The target, a bacterial four helix bundle protein: MEERYSLTDQIRRSSRSVAANLAEAYRKRRYPKAFVSKLSDAEGEAAETQVWLQFARSFGYLSQDEEQHLSSLYDQIIGKIVTMINAPEKWSL

The starting binder, a nanobody: QVKLQESGGGLVQPGGSLRLSCASSVPISSFSAMGWYRQAPGKQRELVAGIAKAGATIYADSVKGRFTISRDDAKNTVFLQMNSLTTEDTAVYYCNADSTTSSSHRQYWGQGTQVTVSS

A model of the two together, with the target as the first chain:
């Protein structure tokens, strides 16, 4: 019981941090180094969220299908972040 | 090639303590998470404790308060301090590492170390 709520809190924290870092990156897009730095933070938080989802499946709190579905959403987010990191000038306008 | 090597298992009396170590052939900072699993005879392997790269930890309810996972990045080692052991903690303990990158998800497993709690 307690570990389920602790795990849920970790998932909520890391997933919300993805959104926060992306919003901050957008605010800093005319500064390429800062933009890339915040995007890298968001990528790290997205990868961490996938780890917490894997632990949730391992504890039986998520089914394999639920974990796979949620993880695939973070794979898509990570893919988009990487595209922006590789061409930051395209976003600075 | 990533290799994980567990050590510190053995025979211990109920109420005793053991400290398991998991040494990695690569920097553990390259993993997004590491953990300890255990498997008793005839049972499924279960997660005992996990630690994220940033240091946040998670424990199975059955070991919370008795076991502590920790990491030492300079030694490329993850530890499991096991206190107040009972016969129900008897199992093979496996180290696990998760390497999640933008292009792949890979898990690595050690070969396991036996922990036997018996009087």
């Amino acid at each position: 019981m307690e570990e389920r709520y602790s795990l849920t809190d970790q998932i909520r924290r890391s997933s919300r941090s993805v959104a926060a870092n992306l919003a901050e990156a957008y605010r800093k897009r005319r500064y390429p180094k800062a933009f890339v730095s915040k995007l890298s933070d968001a990528e790290g938080e997205a990868a961490e969220t996938q780890v917490w989802l894997q632990f949730a499946r391992s504890f039986g709190y998520l089914s394999q299908d639920e974990e796979q579905h949620l993880s695939s959403l973070y794979d898509q987010i990570i893919g988009k972040i990487v595209t922006m990191i590789n061409a930051p000038e395209k976003w600075s306008l | 090639q990533v290799k994980l090597q567990e050590s510190g298992g053995g025979l211990v009396q109920p109420g005793g303590s053991l400290r398991l170590s998991c040494a990695s052939s690569v920097p553990i900072s390259s993993f997004s998470a590491m953990g300890w699993y255990r498997q008793a005879p005839g049972k499924q392997r279960e997660l005992v404790a996990g630690i994220a790269k940033a240091g946040a930890t998670i424990y199975a309810d059955s070991v919370k308060g008795r076991f502590t996972i920790s990491r030492d990045d300079a030694k490329n080692t993850v530890f499991l301090q096991m206190n107040s052991l009972t016969t129900e903690d008897t199992a093979v303990y496996y180290c696990n590492a998760d390497s999640t990158t933008s292009s792949s998800h890979r898990q690595y497993w050690g070969q396991g170390t036996q922990v036997t709690v018996s009087s």

The site is mostly helical, with a hydrophobic patch formed by the target's Leu7, Val51, Trp52, Phe55 and Phe59, and polar residues such as Glu3, Gln50, Gln54 and Asp75 nearby. The nanobody meets it with its binding loops, CDR1 to CDR3, and part of its framework. Numbering is sequential along each chain and follows no antibody scheme.

All structures and effects on binding described here come from computer prediction, not laboratory measurement. Each trial alters the working design, the best binder so far.

## Trial 1: I58P+T100S

Would you expect I58P+T100S to improve, impair or maintain binding? It is predicted to impair it, and is dropped.

The binder's Ile58, in CDR2, lies against the target's Leu7, Trp52, Phe55 and Phe59, whereas Thr100 in CDR3 only grazes the surface. The variant cannot be placed reliably. Proline may cover the patch poorly or distort the backbone, but its effect is not isolated.

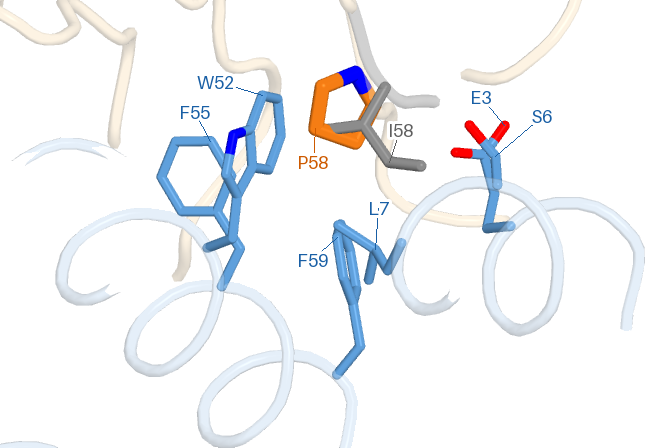
I58P, with the old side chain gray, the new one orange, and target residues including Leu7, Trp52 and Phe55 blue. Each close-up shows one of several predicted models, with close polar atoms joined by dashes; the text counts only contacts that most of the models share.

## Trial 2: S32I

If the binder carried S32I, would it bind more strongly? Yes, according to the prediction, and Ile32 enters the working design.

In CDR1, serine hardly reaches the target's Val51. Isoleucine rests on it and on neighboring Ala47 and Glu48, probably burying more nonpolar surface. The binder's His105 and Gln107 also gain hydrogen bonds to the target's Gln50 and Gln54, respectively.

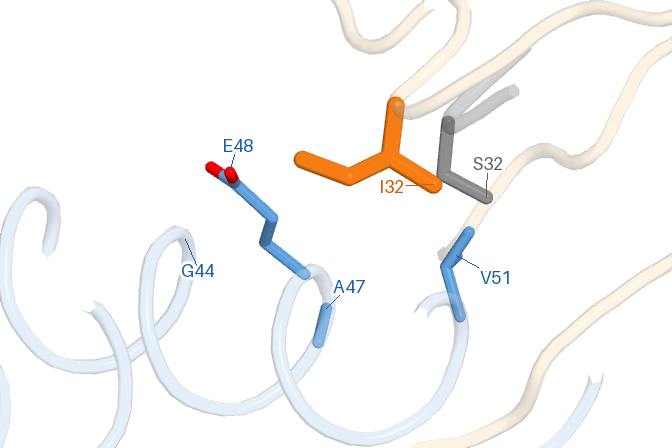
S32I beside the target's Ala47, Glu48 and Val51.

## Trial 3: D98L

Is binding better after D98L, or not? It is predicted to be worse, so Asp98 stays.

This CDR3 aspartate sits against the target's Val51. Leucine, though hydrophobic, loses that contact and only brushes the target's Gln54, which also loses its hydrogen bond with the binder's Gln107. These losses may explain the decline.

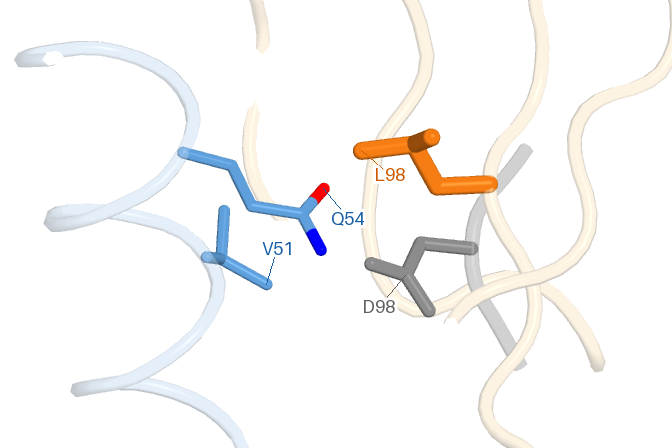
D98L near the target's Val51 and Gln54.

## Trial 4: T100R

Briefly, what does T100R do to binding? It has little predicted effect and is not kept.

Arginine reaches farther than threonine, settling against the target's Ala47 and Gln50. However, the binder's His105 loses its contacts with those same residues, so one side chain seems merely to replace another.

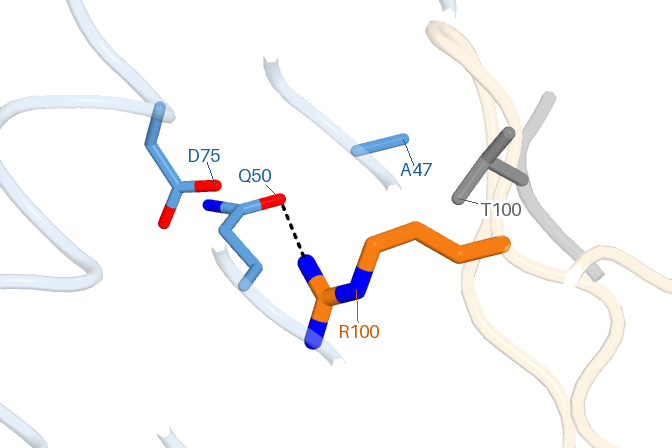
T100R with the target's Ala47, Gln50 and Asp75.

## Trial 5: I32V+I58Y

True or false: would I32V+I58Y cost the binder some binding? True, and the predicted loss is large, so both isoleucines stay.

No dependable complex emerges. Valine shortens the side chain lying on the target's Ala47, Glu48 and Val51, while tyrosine brings a bulky ring to its aromatic patch. Lost packing, crowding or both could be responsible.

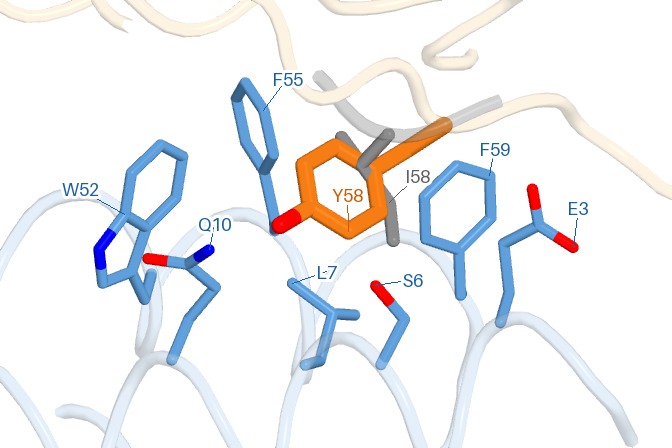
I58Y among the target's Leu7, Trp52, Phe55 and Phe59.

## Trial 6: D98W+H105R

Is D98W+H105R likely to improve, impair or maintain binding? The prediction is an improvement, and both changes are carried forward.

The binder's Trp98 spans the target's Val51 and Gln54, where aspartate covered only Val51. Its Arg105 still lies against the target's Gln50, without histidine's hydrogen bond. Elsewhere, the binder's Ala33 eases off Val51 and its Gln107 loses a hydrogen bond. The broad ring may outweigh these losses, though neither change can be credited alone.

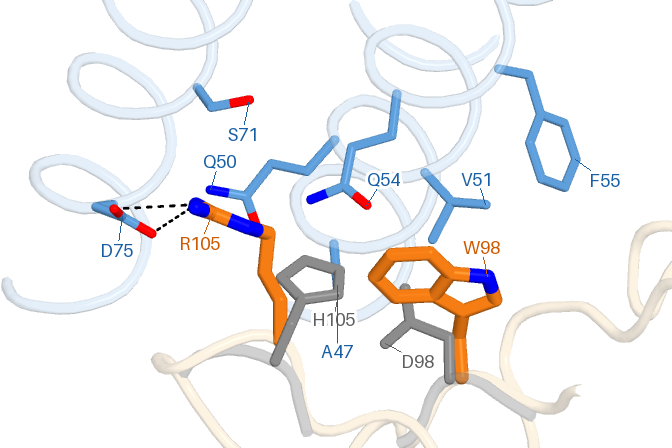
D98W+H105R with the target's Gln50, Val51, Gln54 and Asp75.

## Trial 7: A56V+I58V

Would a binder carrying A56V+I58V hold more tightly? No, predicted binding stays about the same, and the pair is set aside.

In CDR2, Val56 touches the target's Gln10 and Trp52 just as alanine does. The binder's Val58 loses Trp52 but retains the rest of isoleucine's contacts. A smaller branched side chain thus seems tolerable there, at least alongside Val56.

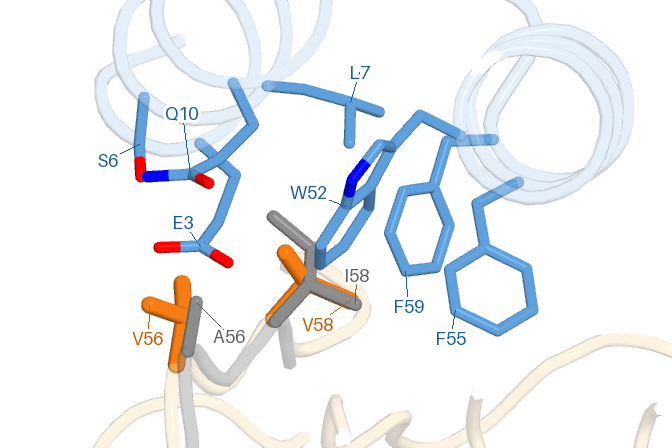
A56V+I58V against the target's Gln10, Trp52, Phe55 and Phe59.

## Trial 8: G50D+Y59V

Is binding better after G50D+Y59V? No, it is computed to be far worse, and neither change is kept.

The binder's Gly50, in CDR2, lies just within reach of the target's Phe55, while its Tyr59 skims the target's Glu3 and Phe59. The variant has no trustworthy placement. Forcing a charge against an aromatic ring could be costly, although removing the tyrosine may contribute.

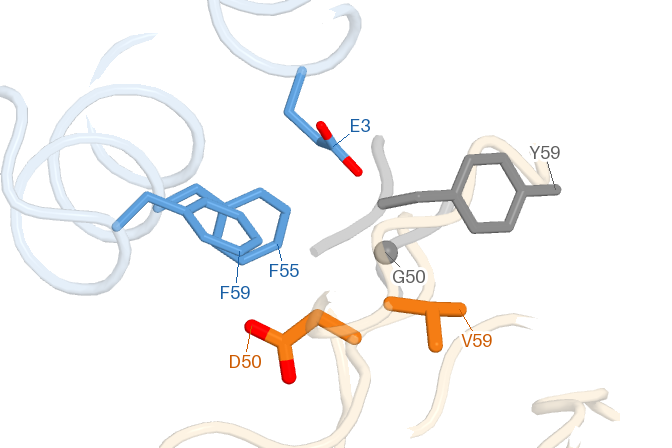
G50D+Y59V near the target's Glu3, Phe55 and Phe59.

## Trial 9: A33G+W98L

In short, how does A33G+W98L affect binding? It greatly improves predicted binding, and both changes join the working design.

The binder's Leu98 keeps tryptophan's contacts with the target's Val51 and Gln54, and Gly33 in CDR1, like alanine, scarcely meets Val51. Farther off, the binder's Tyr37 gains packing and a hydrogen bond with the target's Ser58, and its Ala52 replaces Ile32 against the target's Glu48. Some packing on the target's Glu3 is lost.

Smaller side chains may let the whole face settle differently. Since leucine fared worse than aspartate in trial 3, its value may depend on its neighbors.

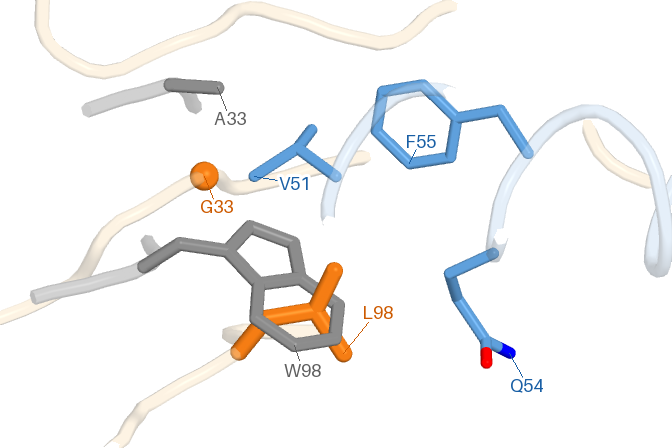
A33G+W98L beside the target's Val51, Gln54 and Phe55.

## Trial 10: G50V+R105H

Is it true that G50V+R105H would sacrifice binding? It is, with a large predicted loss, and the pair is discarded.

In the working design, Arg105 now touches the target's Ser71 and forms a salt bridge with its Asp75. Mostly neutral histidine is a poor substitute in such a bridge, and valine adds bulk beside the target's Phe55. With no reliable complex, either explanation remains an inference.

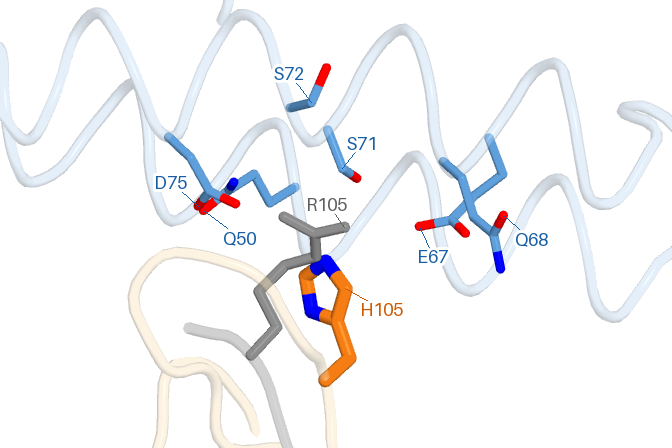
R105H with the target's Glu67, Ser71 and Asp75.

## Trial 11: G50K+I58F

What is your estimate for G50K+I58F: improved, impaired or maintained binding? Severely impaired, by prediction, so the working design stands.

Both binder positions face the target's Phe55, and Ile58 already fits against the surrounding patch. A long, charged lysine and a rigid phenylalanine may overfill this space, though the modelled arrangement is too uncertain to show it.

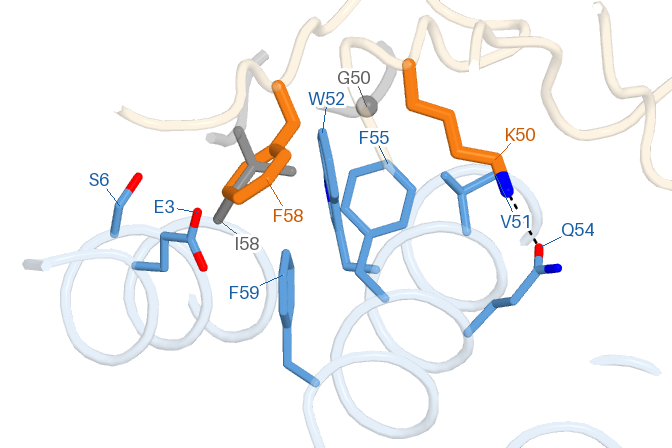
G50K+I58F among the target's Trp52, Phe55 and Phe59.

## Trial 12: T101Y+S103L

If the binder carried T101Y+S103L, would binding strengthen? No, it is expected to stay much the same, and neither change is adopted.

Neither new CDR3 side chain makes lasting contact. The binder gives up Ser103's faint touch on the target's Asp75 and Arg105's packing on the target's Ser71. Added hydrophobic surface presumably offers little without a partner.

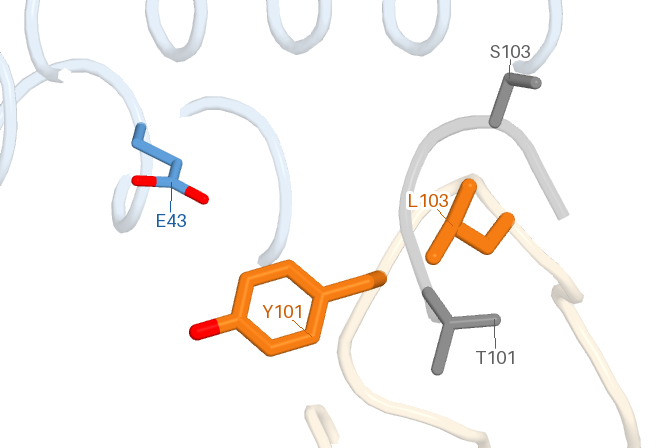
T101Y+S103L with the target's Glu43, the old binder overlaid on the new pose.

## Trial 13: G50A

Does G50A make binding better, or not? Predicted binding is far worse, so glycine stays.

A single added methyl group beside the target's Phe55 leaves the binder without a convincing placement. This isolates position 50 and suggests that it needs glycine's small size or backbone freedom, which could also account for the earlier pairs that replaced it.

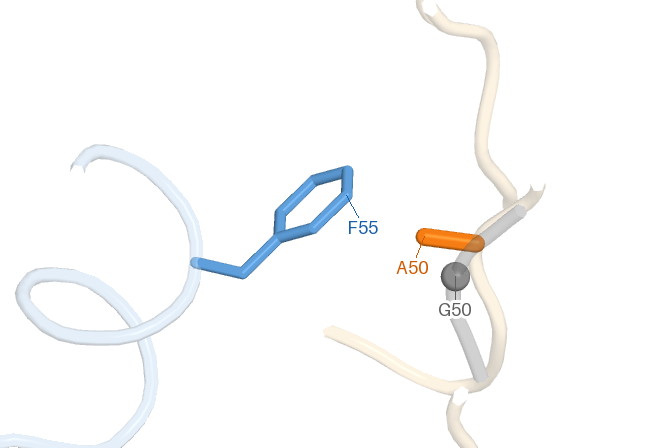
G50A next to the target's Phe55.

## Trial 14: G50A+A52V

Briefly, what becomes of binding with G50A+A52V? It falls sharply in the prediction, and the pair is dropped.

Here the contacts can be read. The binder's Ala50 and Leu98 come to rest on the target's Phe55, while its Ile58 loses that ring. Its Val52 keeps alanine's contacts with the target's Glu48 and Trp52. The methyl group at position 50 may gain a contact by displacing a more useful one.

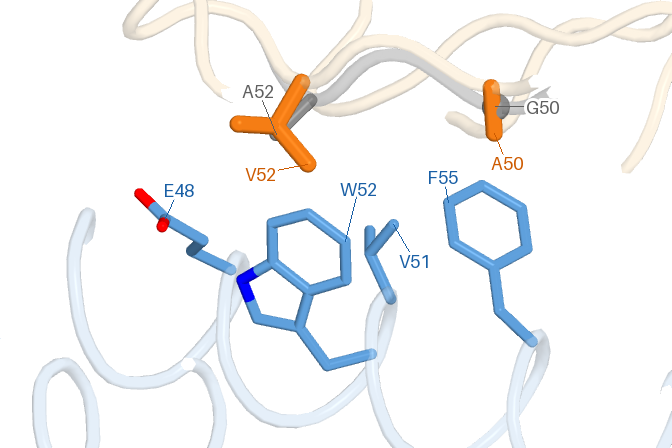
G50A+A52V against the target's Glu48, Trp52 and Phe55.

## Trial 15: R105L

True or false: would R105L cost some binding? False; predicted binding is roughly retained, though the working design keeps arginine.

Leucine gives up the salt bridge to the target's Asp75 and only skirts its Gln54, Glu67 and Ser71. Meanwhile, the binder's Leu98 gains the target's Phe55. Either that compensates, or the bridge contributes little, as is common for charges exposed to water.

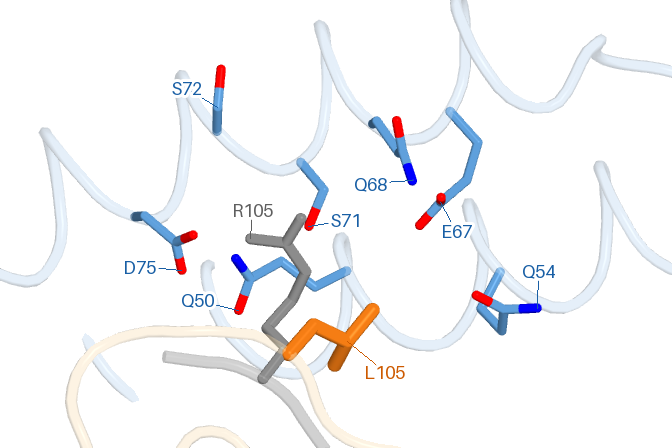
R105L near the target's Gln54, Glu67, Ser71 and Asp75.

## Trial 16: G50Y+S103F

Should G50Y+S103F improve, impair or maintain binding? It is predicted to impair it greatly and is not kept.

The variant finds no well-defined fit. The binder's Ser103 hardly meets the target's Asp75 and was replaced harmlessly in trial 12. The likelier cause is tyrosine beside the target's Phe55, where even alanine is poorly tolerated.

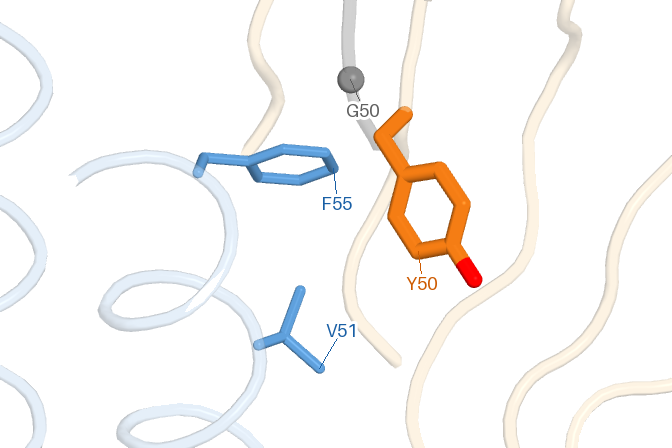
G50Y beside the target's Val51 and Phe55.

## Trial 17: Y59H+T100R

Would binding grow stronger with Y59H+T100R? Yes, as modelled, and both changes enter the working design.

The binder's His59, like tyrosine, only brushes the target's Glu3 and Phe59. Where threonine made glancing contact, its Arg100 forms a hydrogen bond with the target's Gln50, a salt bridge with Asp75 and a contact with Ile78. The binder's Arg105 gains the target's Gln50, and its Ile58 regains Glu3.

Arginine looks like the source of the gain, but T100R alone was neutral in trial 4, so His59 or the intervening changes probably matter.

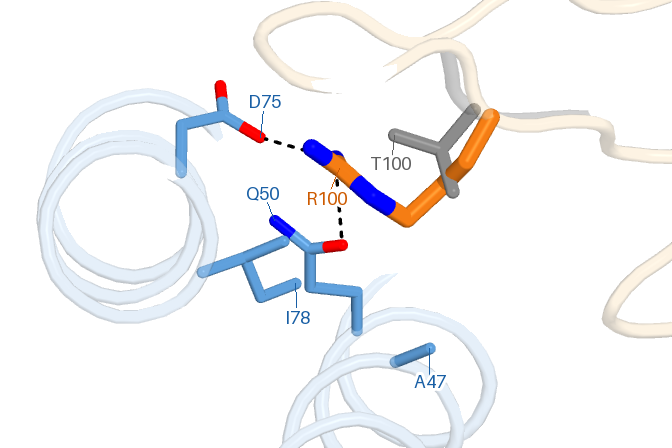
T100R with the target's Gln50, Asp75 and Ile78.

## Trial 18: G33A

Is binding better after G33A, or not? It is predicted to be worse, so Gly33 remains.

Restoring alanine adds packing against the target's Val51, yet the binder's Ile58 loses the target's Ser6. The contacts alone do not clearly explain the decline. The reversal does suggest that glycine contributed to the gain in trial 9.

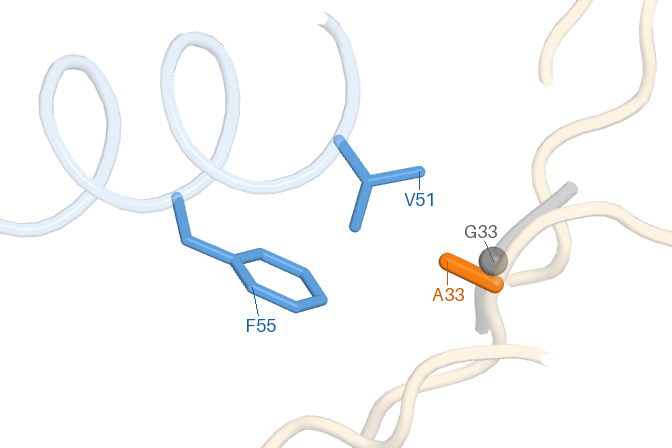
G33A near the target's Val51 and Phe55.

## What this target wants

The best design comes from trial 17, carries S32I+A33G+Y59H+D98L+T100R+H105R, and is predicted to bind far better than the start, with a confidently modelled interface.

Its sequence: QVKLQESGGGLVQPGGSLRLSCASSVPISSFIGMGWYRQAPGKQRELVAGIAKAGATIHADSVKGRFTISRDDAKNTVFLQMNSLTTEDTAVYYCNALSRTSSSRRQYWGQGTQVTVSS

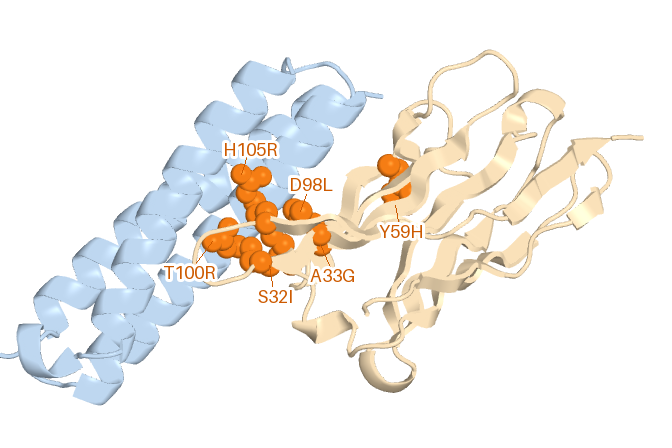
The final complex, with the target pale blue, the binder pale orange and side chains that differ from the start as orange spheres.

The predictions favor medium-sized aliphatic side chains over the target's hydrophobic surface: the binder's Ile58 on Leu7, Trp52, Phe55 and Phe59, and its Ile32 and Leu98 around Val51, with Leu98 favored in the company of Gly33. The binder's Leu47, Ala52, Ala56 and Ala60 extend this cover, and its Tyr37 hydrogen-bonds to the target's Ser58.

At the polar edge, they favor a long, positive side chain at binder position 100, reaching the target's Gln50 and Asp75, at least in the final setting. The binder's Arg105 pairs with the target's Glu67 and Asp75, although leucine did about as well when tried.

Most consistently, the predictions favor leaving room, with glycine at binder position 33 and especially at 50. They argue against any side chain at 50 and, less certainly because those changes came in pairs, against proline or an aromatic ring at 58.